Interviewer: The target is a bacterial KTSC domain-containing protein: MEVYMNLGRGSGVAAYEIGQGAITVQFKDGAMYLYNNQSAGQANIIEMQRLARAGQGLNSFISRVVRKAYAEKLR

The starting antibody Fv is: VH: QVQLQESGPGLVKPSETLSLTCTVSGGSMIYYYWSWVRQPPGKGLEWIGYINYIGETNYNPSLKSRLTISVDMSKSQFSLTLSSATAADTAVYYCARIFGFSRFVLFRYWGQGTLVTVSS VL: DIVMTQSPLSLPVTPGEPASISCRSSQSLLYVYDMNNLAWYLQKPGQSPQLLIYLAAFRASGVPDRFSGSGSGTDFTLKISRVEAEDVGVYYCMQSIQRPATFGQGTRLEIK

Co-folded model of the target and the binder:
């Protein structure tokens, strides 16, 4: 897992891991979600990966655009 | 829901190759990592290695010199071979699907397990 | 390799009583914020392992709230507030902060 820089402050995202056509997002409350091209679409996955590396806007993009299009959640 | 089932010979002679296949059903293998874990009788769990859907592997260094893991996406299967088997390789072998990728690993879905005995 | 050491190795418990299992790692498992890369698995008799706790403290989906995890760095604890008959089995801690992923030797929980 890579630490999410949280440059915008107040984000609930703690960490992420970028995979082939996929991303795992870990939230500060312990929630973990896997997203991939099949669940969220390639364009959304590419943007999530970009925002994760940038350290800003990932949670907002998830809540507004990706919503419930995860492939798996841990809890 | 994804299901995993191990298959292969239950008895292997010393010095021969141990070979197992895991068949995945109820879900796609794409975008996931797939692992082998073993448990000698009456003992604890040992991670063997994993493979992802495009064939990238990571092996336990203790087994790496004898170990091959492969994937066949057309059959929804991944396989294990362990050459030069010894009695120490006697174990129940599990296949599992990983939640996470290369740096964060949890074994969320497991096969039923299959006993392989290495004996003359 | 990171060595994971569990205690006790055998834990006889009266039903309804609490149980506590310790896990110690040879290196710190802390990686981000207060999160540690430690998981707990239960292997019931005749079954494959099942995930109970991840990141030292969070229950996986479907795990009863009588199970709780705590600890940080190198010292971790799994607690069962009231042991039930279905909790019998072998408990394993696991780290995956460093490859190879390694398990503790297991704690056998039994009803006495």
């Amino acid at each position: 897992m890579e630490v999410y820089m949280n440059l915008g402050r107040g984000s609930g995202v703690a960490a992420y891991e970028i995979g082939q056509g996929a991303i795992t997002v870990q939230f500060k409350d312990g929630a973990m979600y896997l997203y991939n091209n099949q669940s969220a679409g390639q364009a959304n996955i590419i943007e999530m990966q970009r925002l994760a590396r940038a350290g800003q806007g990932l949670n907002s993009f998830i809540s507004r655009v990706v919503r419930k299009a995860y492939a798996e959640k841990l809890r | 829901q994804v299901q995993l089932q191990e298959s292969g010979p239950g008895l292997v002679k010393p010095s021969e190759t141990l070979s197992l296949t895991c068949t995945v059903s109820g879900g796609s293998m794409i975008y996931y990592y797939w692992s082998w874990v073993r448990q000698p009788p009456g003992k604890g769990l040992e991670w063997i290695g994993y493979i992802n859907y495009i064939g990238e592997t990571n092996y336990n260094p203790s087994l790496k010199s004898r170990l091959t893991i492969s994937v066949d996406m057309s059959k929804s299967q991944f396989s294990l071979t362990l050459s030069s088997a010894t009695a120490a390789d006697t174990a129940v072998y599990y296949c599992a699907r990983i939640f996470g990728f290369s740096r964060f690993v949890l074994f969320r879905y497991w096969g039923q397990g299959t006993l392989v005995t290495v004996s003359s | 390799d990171i060595v994971m050491t569990q205690s006790p190795l055998s834990l006889p418990v009266t039903p309804g009583e609490p149980a506590s299992i310790s896990c110690r790692s040879s290196q710190s498992l802390l990686y981000v914020y207060d999160m540690n890369n430690l998981a707990w698995y239960l292997q019931k008799p005749g079954q494959s392992p099942q995930l109970l706790i991840y990141l030292a403290a969070f229950r996986a989906s479907g795990v009863p709230d009588r199970f709780s995890g705590s600890g940080s760095g190198t010292d971790f604890t799994l607690k069962i507030s009231r042991v039930e008959a279905e909790d019998v089995g072998v408990y394993y801690c696991m780290q995956s902060i460093q490859r190879p992923a390694t398990f503790g030797q297991g704690t056998r929980l039994e009803i006495k």

Designer: Every structure and every shift in binding here comes from computation, not measurement.

Interviewer: Numbering each chain sequentially, what does VH Y32F do in CDR-H1?

Designer: Predicted binding is unchanged. Either ring rests against target L34, so the hydroxyl seems dispensable. We keep the tyrosine.

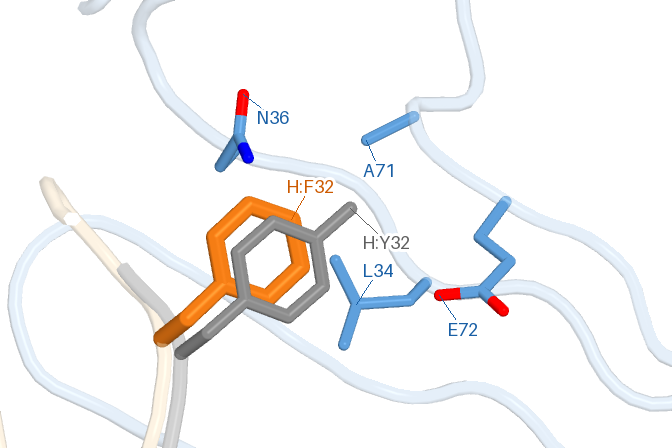
VH Y32F near target L34, N36, A71 and E72, with the old side chain gray, the new one orange and the target blue. In every panel, a dashed line is a polar contact in that particular model; only those that persist from model to model count as bonds in the text.

Interviewer: And VL Y31H, in CDR-L1?

Designer: It scores about level and is not adopted. Tyrosine lies against target M1 and hydrogen-bonds to Q26, whereas histidine only grazes M1. VH R103 gains contact with target E17, which may compensate.

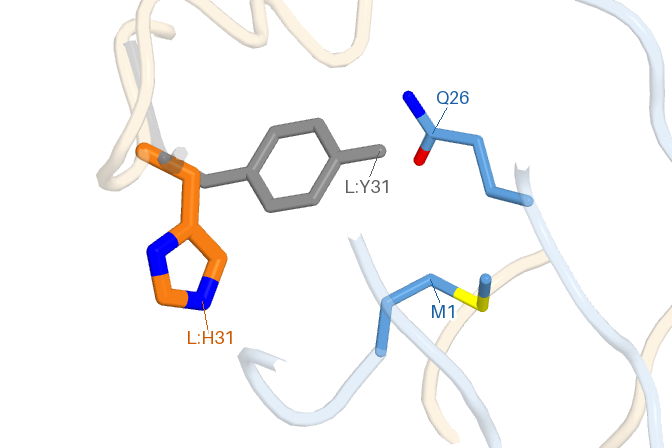
VL Y31H with target M1 and Q26.

Interviewer: What about VH I54L, in CDR-H2?

Designer: The modelled interaction holds steady. These similarly sized hydrophobic side chains both meet target Q20, and isoleucine stays.

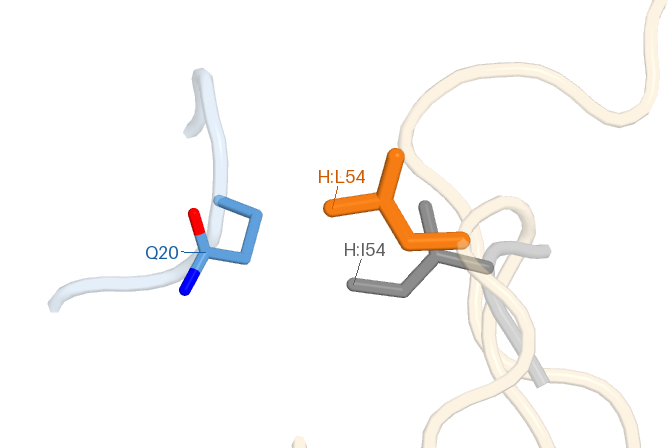
VH I54L with target Q20.

Interviewer: How does VH Y31F fare in CDR-H1?

Designer: It is predicted to weaken binding, so we drop it. Phenylalanine keeps tyrosine's contacts with target G21, N36 and N37 and adds Q38, which doesn't explain the loss. Perhaps a hydroxyl suits these polar surroundings.

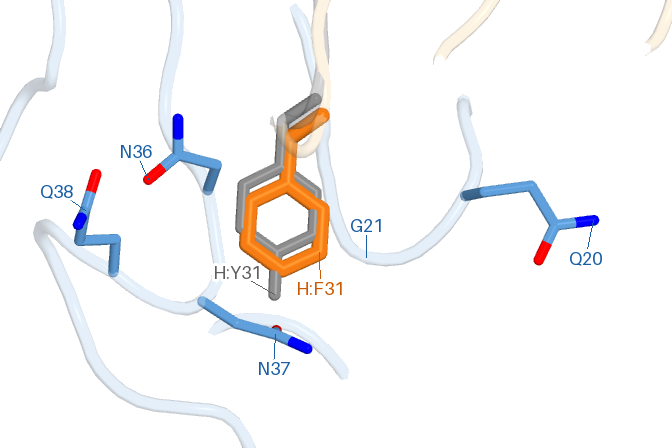
VH Y31F with target Q20, G21 and N36 to Q38.

Interviewer: What happens with VH F99H, in CDR-H3?

Designer: Predicted binding is sharply reduced, and we reject it. Phenylalanine nestles among target M32, Y33, L34, E72, K73 and L74. With histidine, the complex cannot be modelled reliably. I infer that this largely hydrophobic patch needs a nonpolar ring.

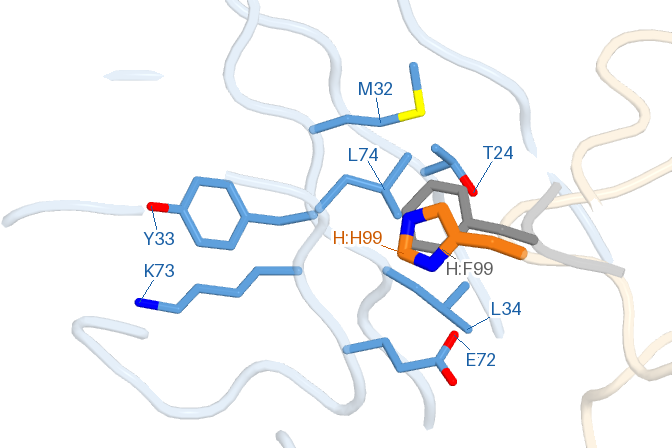
VH F99H with target T24, M32 to L34 and E72 to L74.

Interviewer: And VL V32P, in CDR-L1?

Designer: It makes no real difference to predicted binding. Proline, also small and nonpolar, preserves the contact with target V3. Valine remains.

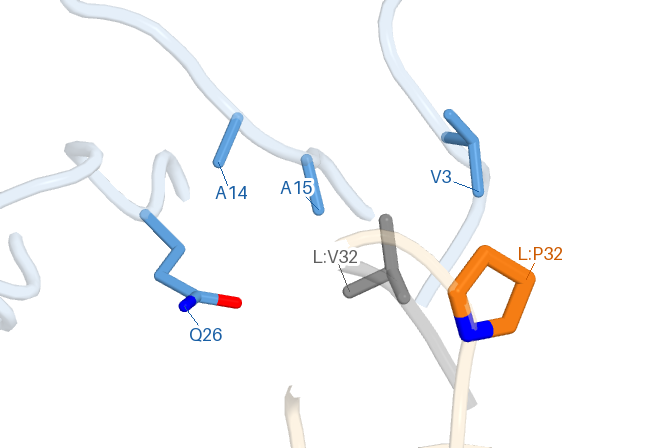
VL V32P with target V3, A14, A15 and Q26.

Interviewer: What does VL F58K do in CDR-L2?

Designer: The modelled interaction gets weaker, so phenylalanine stays. Its ring covers target D29 and G30, while lysine offers a hydrogen bond to the D29 backbone. Nearby, VL Y54 trades contact with target G30 for a hydrogen bond to the L74 backbone, VL L55 picks up G30, and VL S61 loses its bond to L74. A flat face probably suits this loop better than a flexible, charged chain.

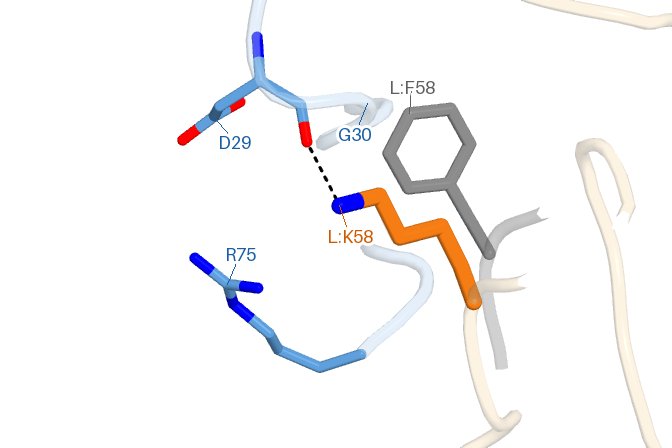
VL F58K with target D29, G30 and R75.

Interviewer: How about VH Y109L, in CDR-H3?

Designer: It scores much the same and is set aside. Tyrosine only brushes target E72 and leucine makes no lasting contact, so there seems little to lose.

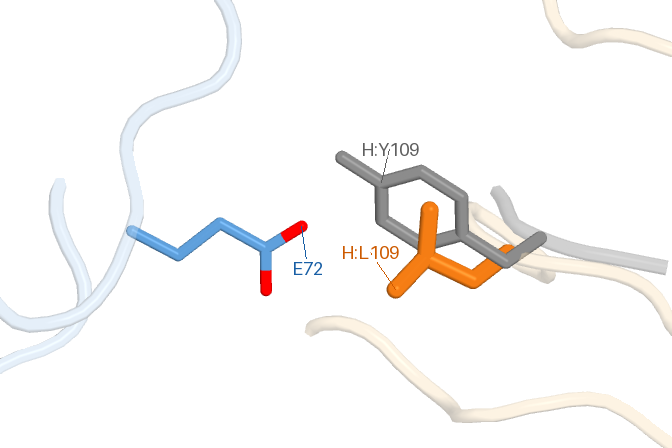
VH Y109L with target E72.

Interviewer: And VL S61Y, in CDR-L2?

Designer: Predicted binding doesn't shift. The hydrogen bond to target L74 joins backbone to backbone, so either residue can supply it. We retain serine.

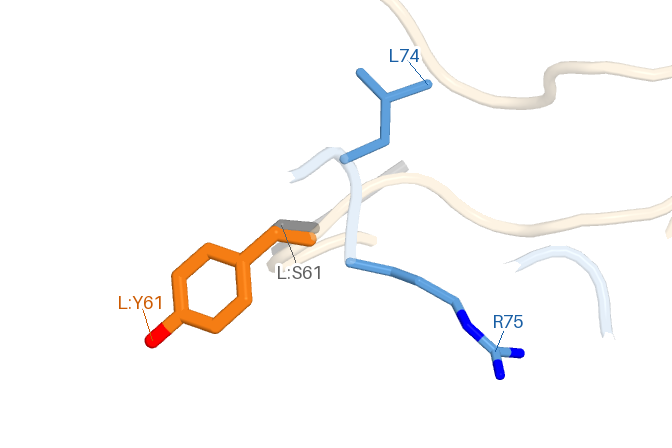
VL S61Y with target L74 and R75.

Interviewer: What comes of VL Y33D, in CDR-L1?

Designer: It is a far poorer predicted binder and is discarded. Tyrosine lies against target A14 and K28, whereas aspartate hydrogen-bonds to Q26. VL M35 also loses target K28, though VL Y31 gains a bond to the target M1 backbone. The new polar bonds apparently cannot replace the ring's coverage, and a partly buried charge may add to the cost.

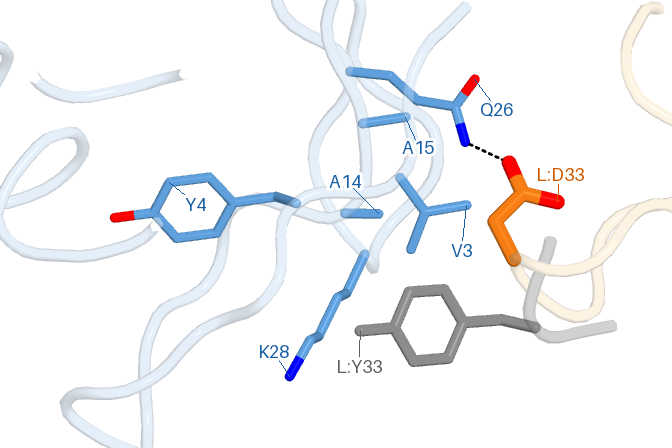
VL Y33D with target V3, Y4, A14, A15, Q26 and K28.

Interviewer: What about VH E56Q, in CDR-H2?

Designer: The modelled interaction is about as strong, so glutamate stays. Charged or neutral, the residue only skims target Q20. VL M35 gains contact with target A14, without evident benefit.

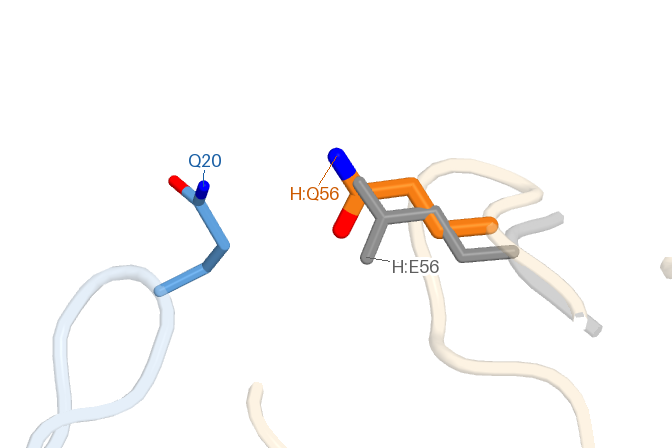
VH E56Q with target Q20.

Interviewer: And the framework change VL Y54L?

Designer: It scores below the best design so far and is dropped. Leucine still reaches target M32, L74 and R75, but loses tyrosine's contact with G30 and its hydrogen bond to that backbone. VH F99 and VH R108 both lose hold of target K73, suggesting that the tyrosine also steadies CDR-H3.

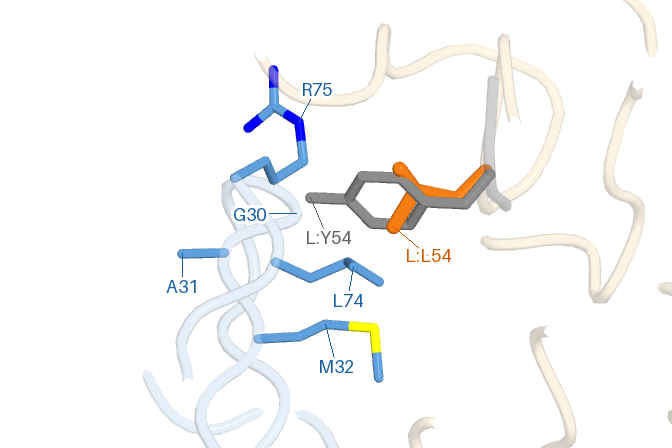
VL Y54L with target G30 to M32, L74 and R75.

Interviewer: This step pairs VH R108K in CDR-H3 with VL M35Y in CDR-L1. What follows?

Designer: Predicted binding is essentially unchanged, and neither is kept. Lysine preserves arginine's salt bridge to target E72 and hydrogen bond to the K73 backbone, but loses L74. Methionine touches target Q26 and K28, while tyrosine touches A14 and K28 and bonds to the K28 backbone. VL Y33 loses that lysine. Gains and losses could be cancelling.

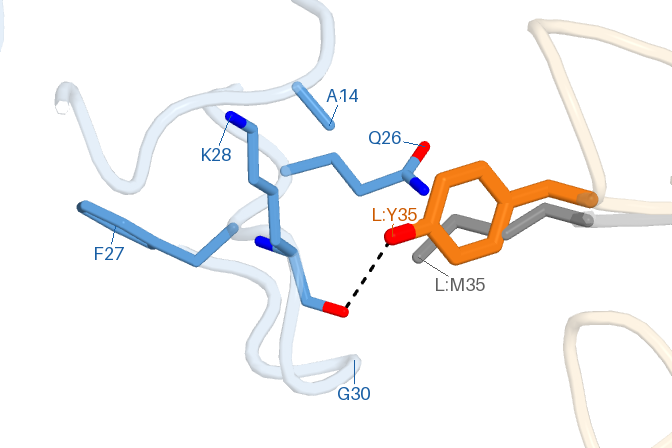
VL M35Y with target A14, Q26 to K28 and G30.

Interviewer: What does VH Y32W do?

Designer: It is predicted to strengthen binding and becomes the best design so far. Tryptophan keeps the contact with target L34 and extends to A71 and E72. Since phenylalanine matched tyrosine here, the larger ring's reach is the likely reason.

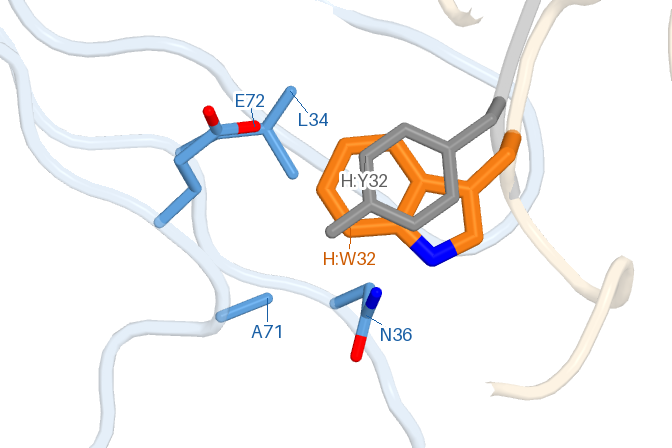
VH Y32W with target L34, N36, A71 and E72.

Interviewer: On that design, how do VH R103S in CDR-H3 and VL M35F fare together?

Designer: The modelled interaction gets stronger, and both carry forward. Serine gives up arginine's salt bridge to target E2, keeps the backbone hydrogen bond to E17, and adds bonds to E17 and the M1 backbone. Phenylalanine meets target Q26 and K28 as methionine did, while VL Y33 loses that lysine. Closer polar pairing or a more rigid ring might help, but neither change can be credited alone.

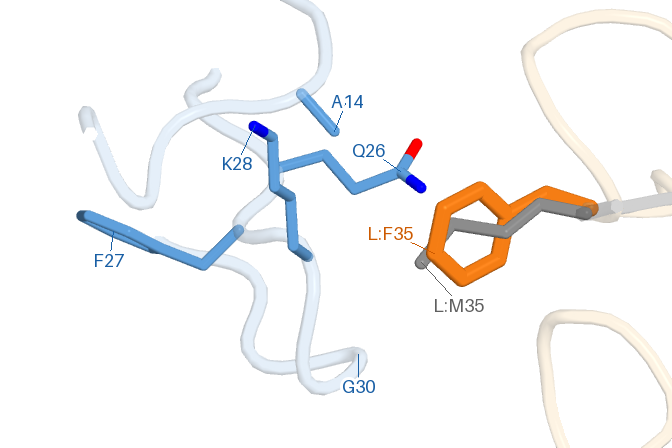
VL M35F with target A14, Q26 to K28 and G30.

Interviewer: And adding VH S102Y, in CDR-H3?

Designer: Predicted binding is improved, making this the best design so far. Tyrosine keeps the backbone hydrogen bond to target E17 and replaces serine's side-chain bond with a ring laid against that glutamate. VH Y33 and VH Y53 also gain hydrogen bonds to the target Q20 backbone, so the benefit may partly come from neighbouring loops settling closer.

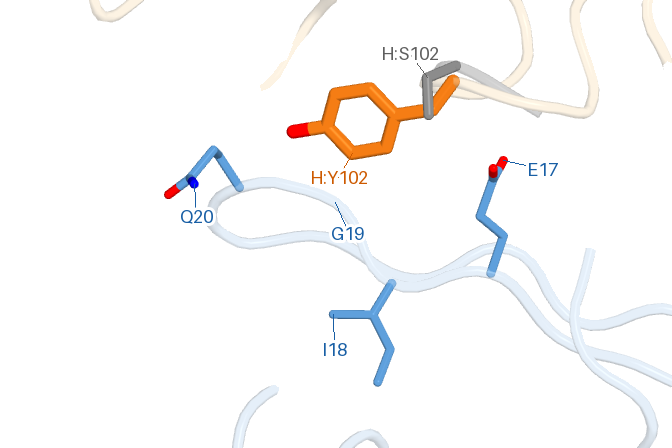
VH S102Y with target E17 to Q20.

Interviewer: What about VL R59Q, in CDR-L2?

Designer: It scores level with the best design so far. Both residues sit at the fringe of target L74 and R75, where their charge seems to matter little. Arginine stays.

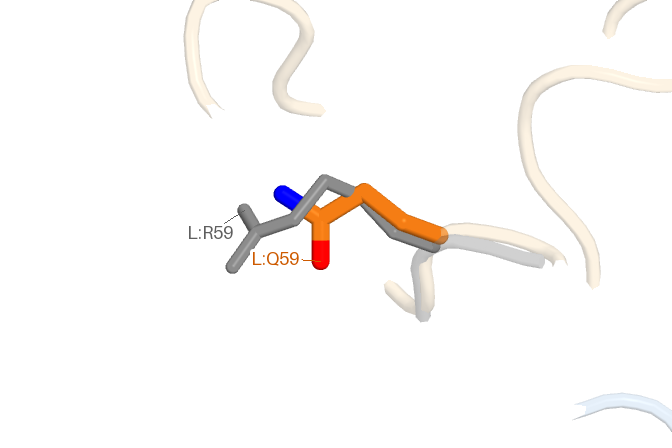
VL R59Q, with no target residue close enough to draw.

Interviewer: And VL Y31Q with VL D34G, both in CDR-L1?

Designer: Predicted binding stays about the same, so neither is taken up. Glutamine loses tyrosine's hydrogen bond to target Q26 and only grazes M1, much as histidine did. Neither aspartate nor glycine engages the target consistently, and VL Y33 regains target K28.

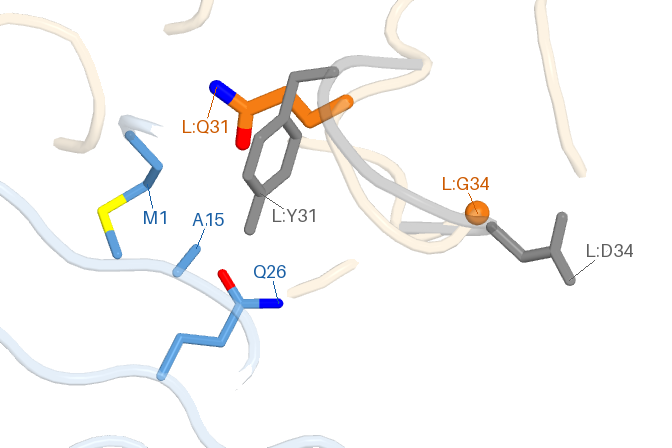
VL Y31Q and VL D34G with target M1, A15 and Q26.

Interviewer: Which design is best overall?

Designer: The one with VH Y32W, VH S102Y, VH R103S and VL M35F. It is a far better predicted binder than the start, with a confidently modelled interface: VH: QVQLQESGPGLVKPSETLSLTCTVSGGSMIYWYWSWVRQPPGKGLEWIGYINYIGETNYNPSLKSRLTISVDMSKSQFSLTLSSATAADTAVYYCARIFGFYSFVLFRYWGQGTLVTVSS VL: DIVMTQSPLSLPVTPGEPASISCRSSQSLLYVYDFNNLAWYLQKPGQSPQLLIYLAAFRASGVPDRFSGSGSGTDFTLKISRVEAEDVGVYYCMQSIQRPATFGQGTRLEIK

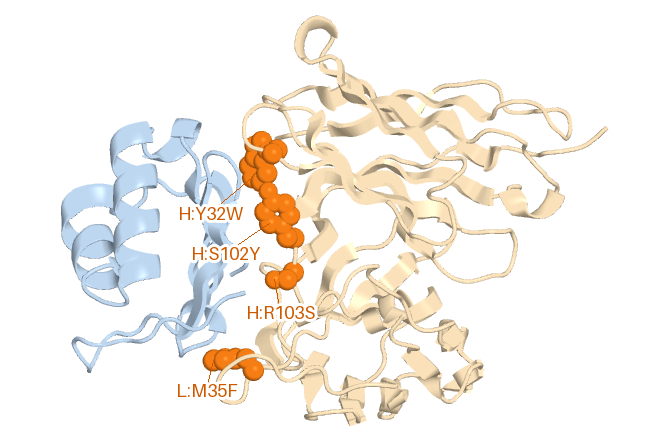
The final complex, with the target pale blue, the binder pale orange and side chains that differ from the start as orange spheres.

Interviewer: What does this target want from a binder?

Designer: The predictions favor broad aromatic contact centred on CDR-H3. VH F99 supplies a nonpolar ring for target M32, L34 and L74. VH F101, never varied, spans target E17 to T24 and reaches L34. Large rings are favored at VH 32, toward target A71 and E72, and at VH 102, against target E17.

Polar contacts surround these rings. VH R97 and VH R108 supply positive charge for target E72, and VH S103 bonds to target E17 and M1, though its benefit is only seen alongside VL F35. Tyrosine is preferred at VH 31, VL 33 and VL 54, and phenylalanine at VL 58.

The predictions argue against histidine at VH 99, charged replacements like those tried at VL 33 and VL 58, leucine at VL 54, and removing the hydroxyl at VH 31. Fringe positions such as VH 56, VH 109 and VL 59 tolerate the changes tried but gain nothing from them.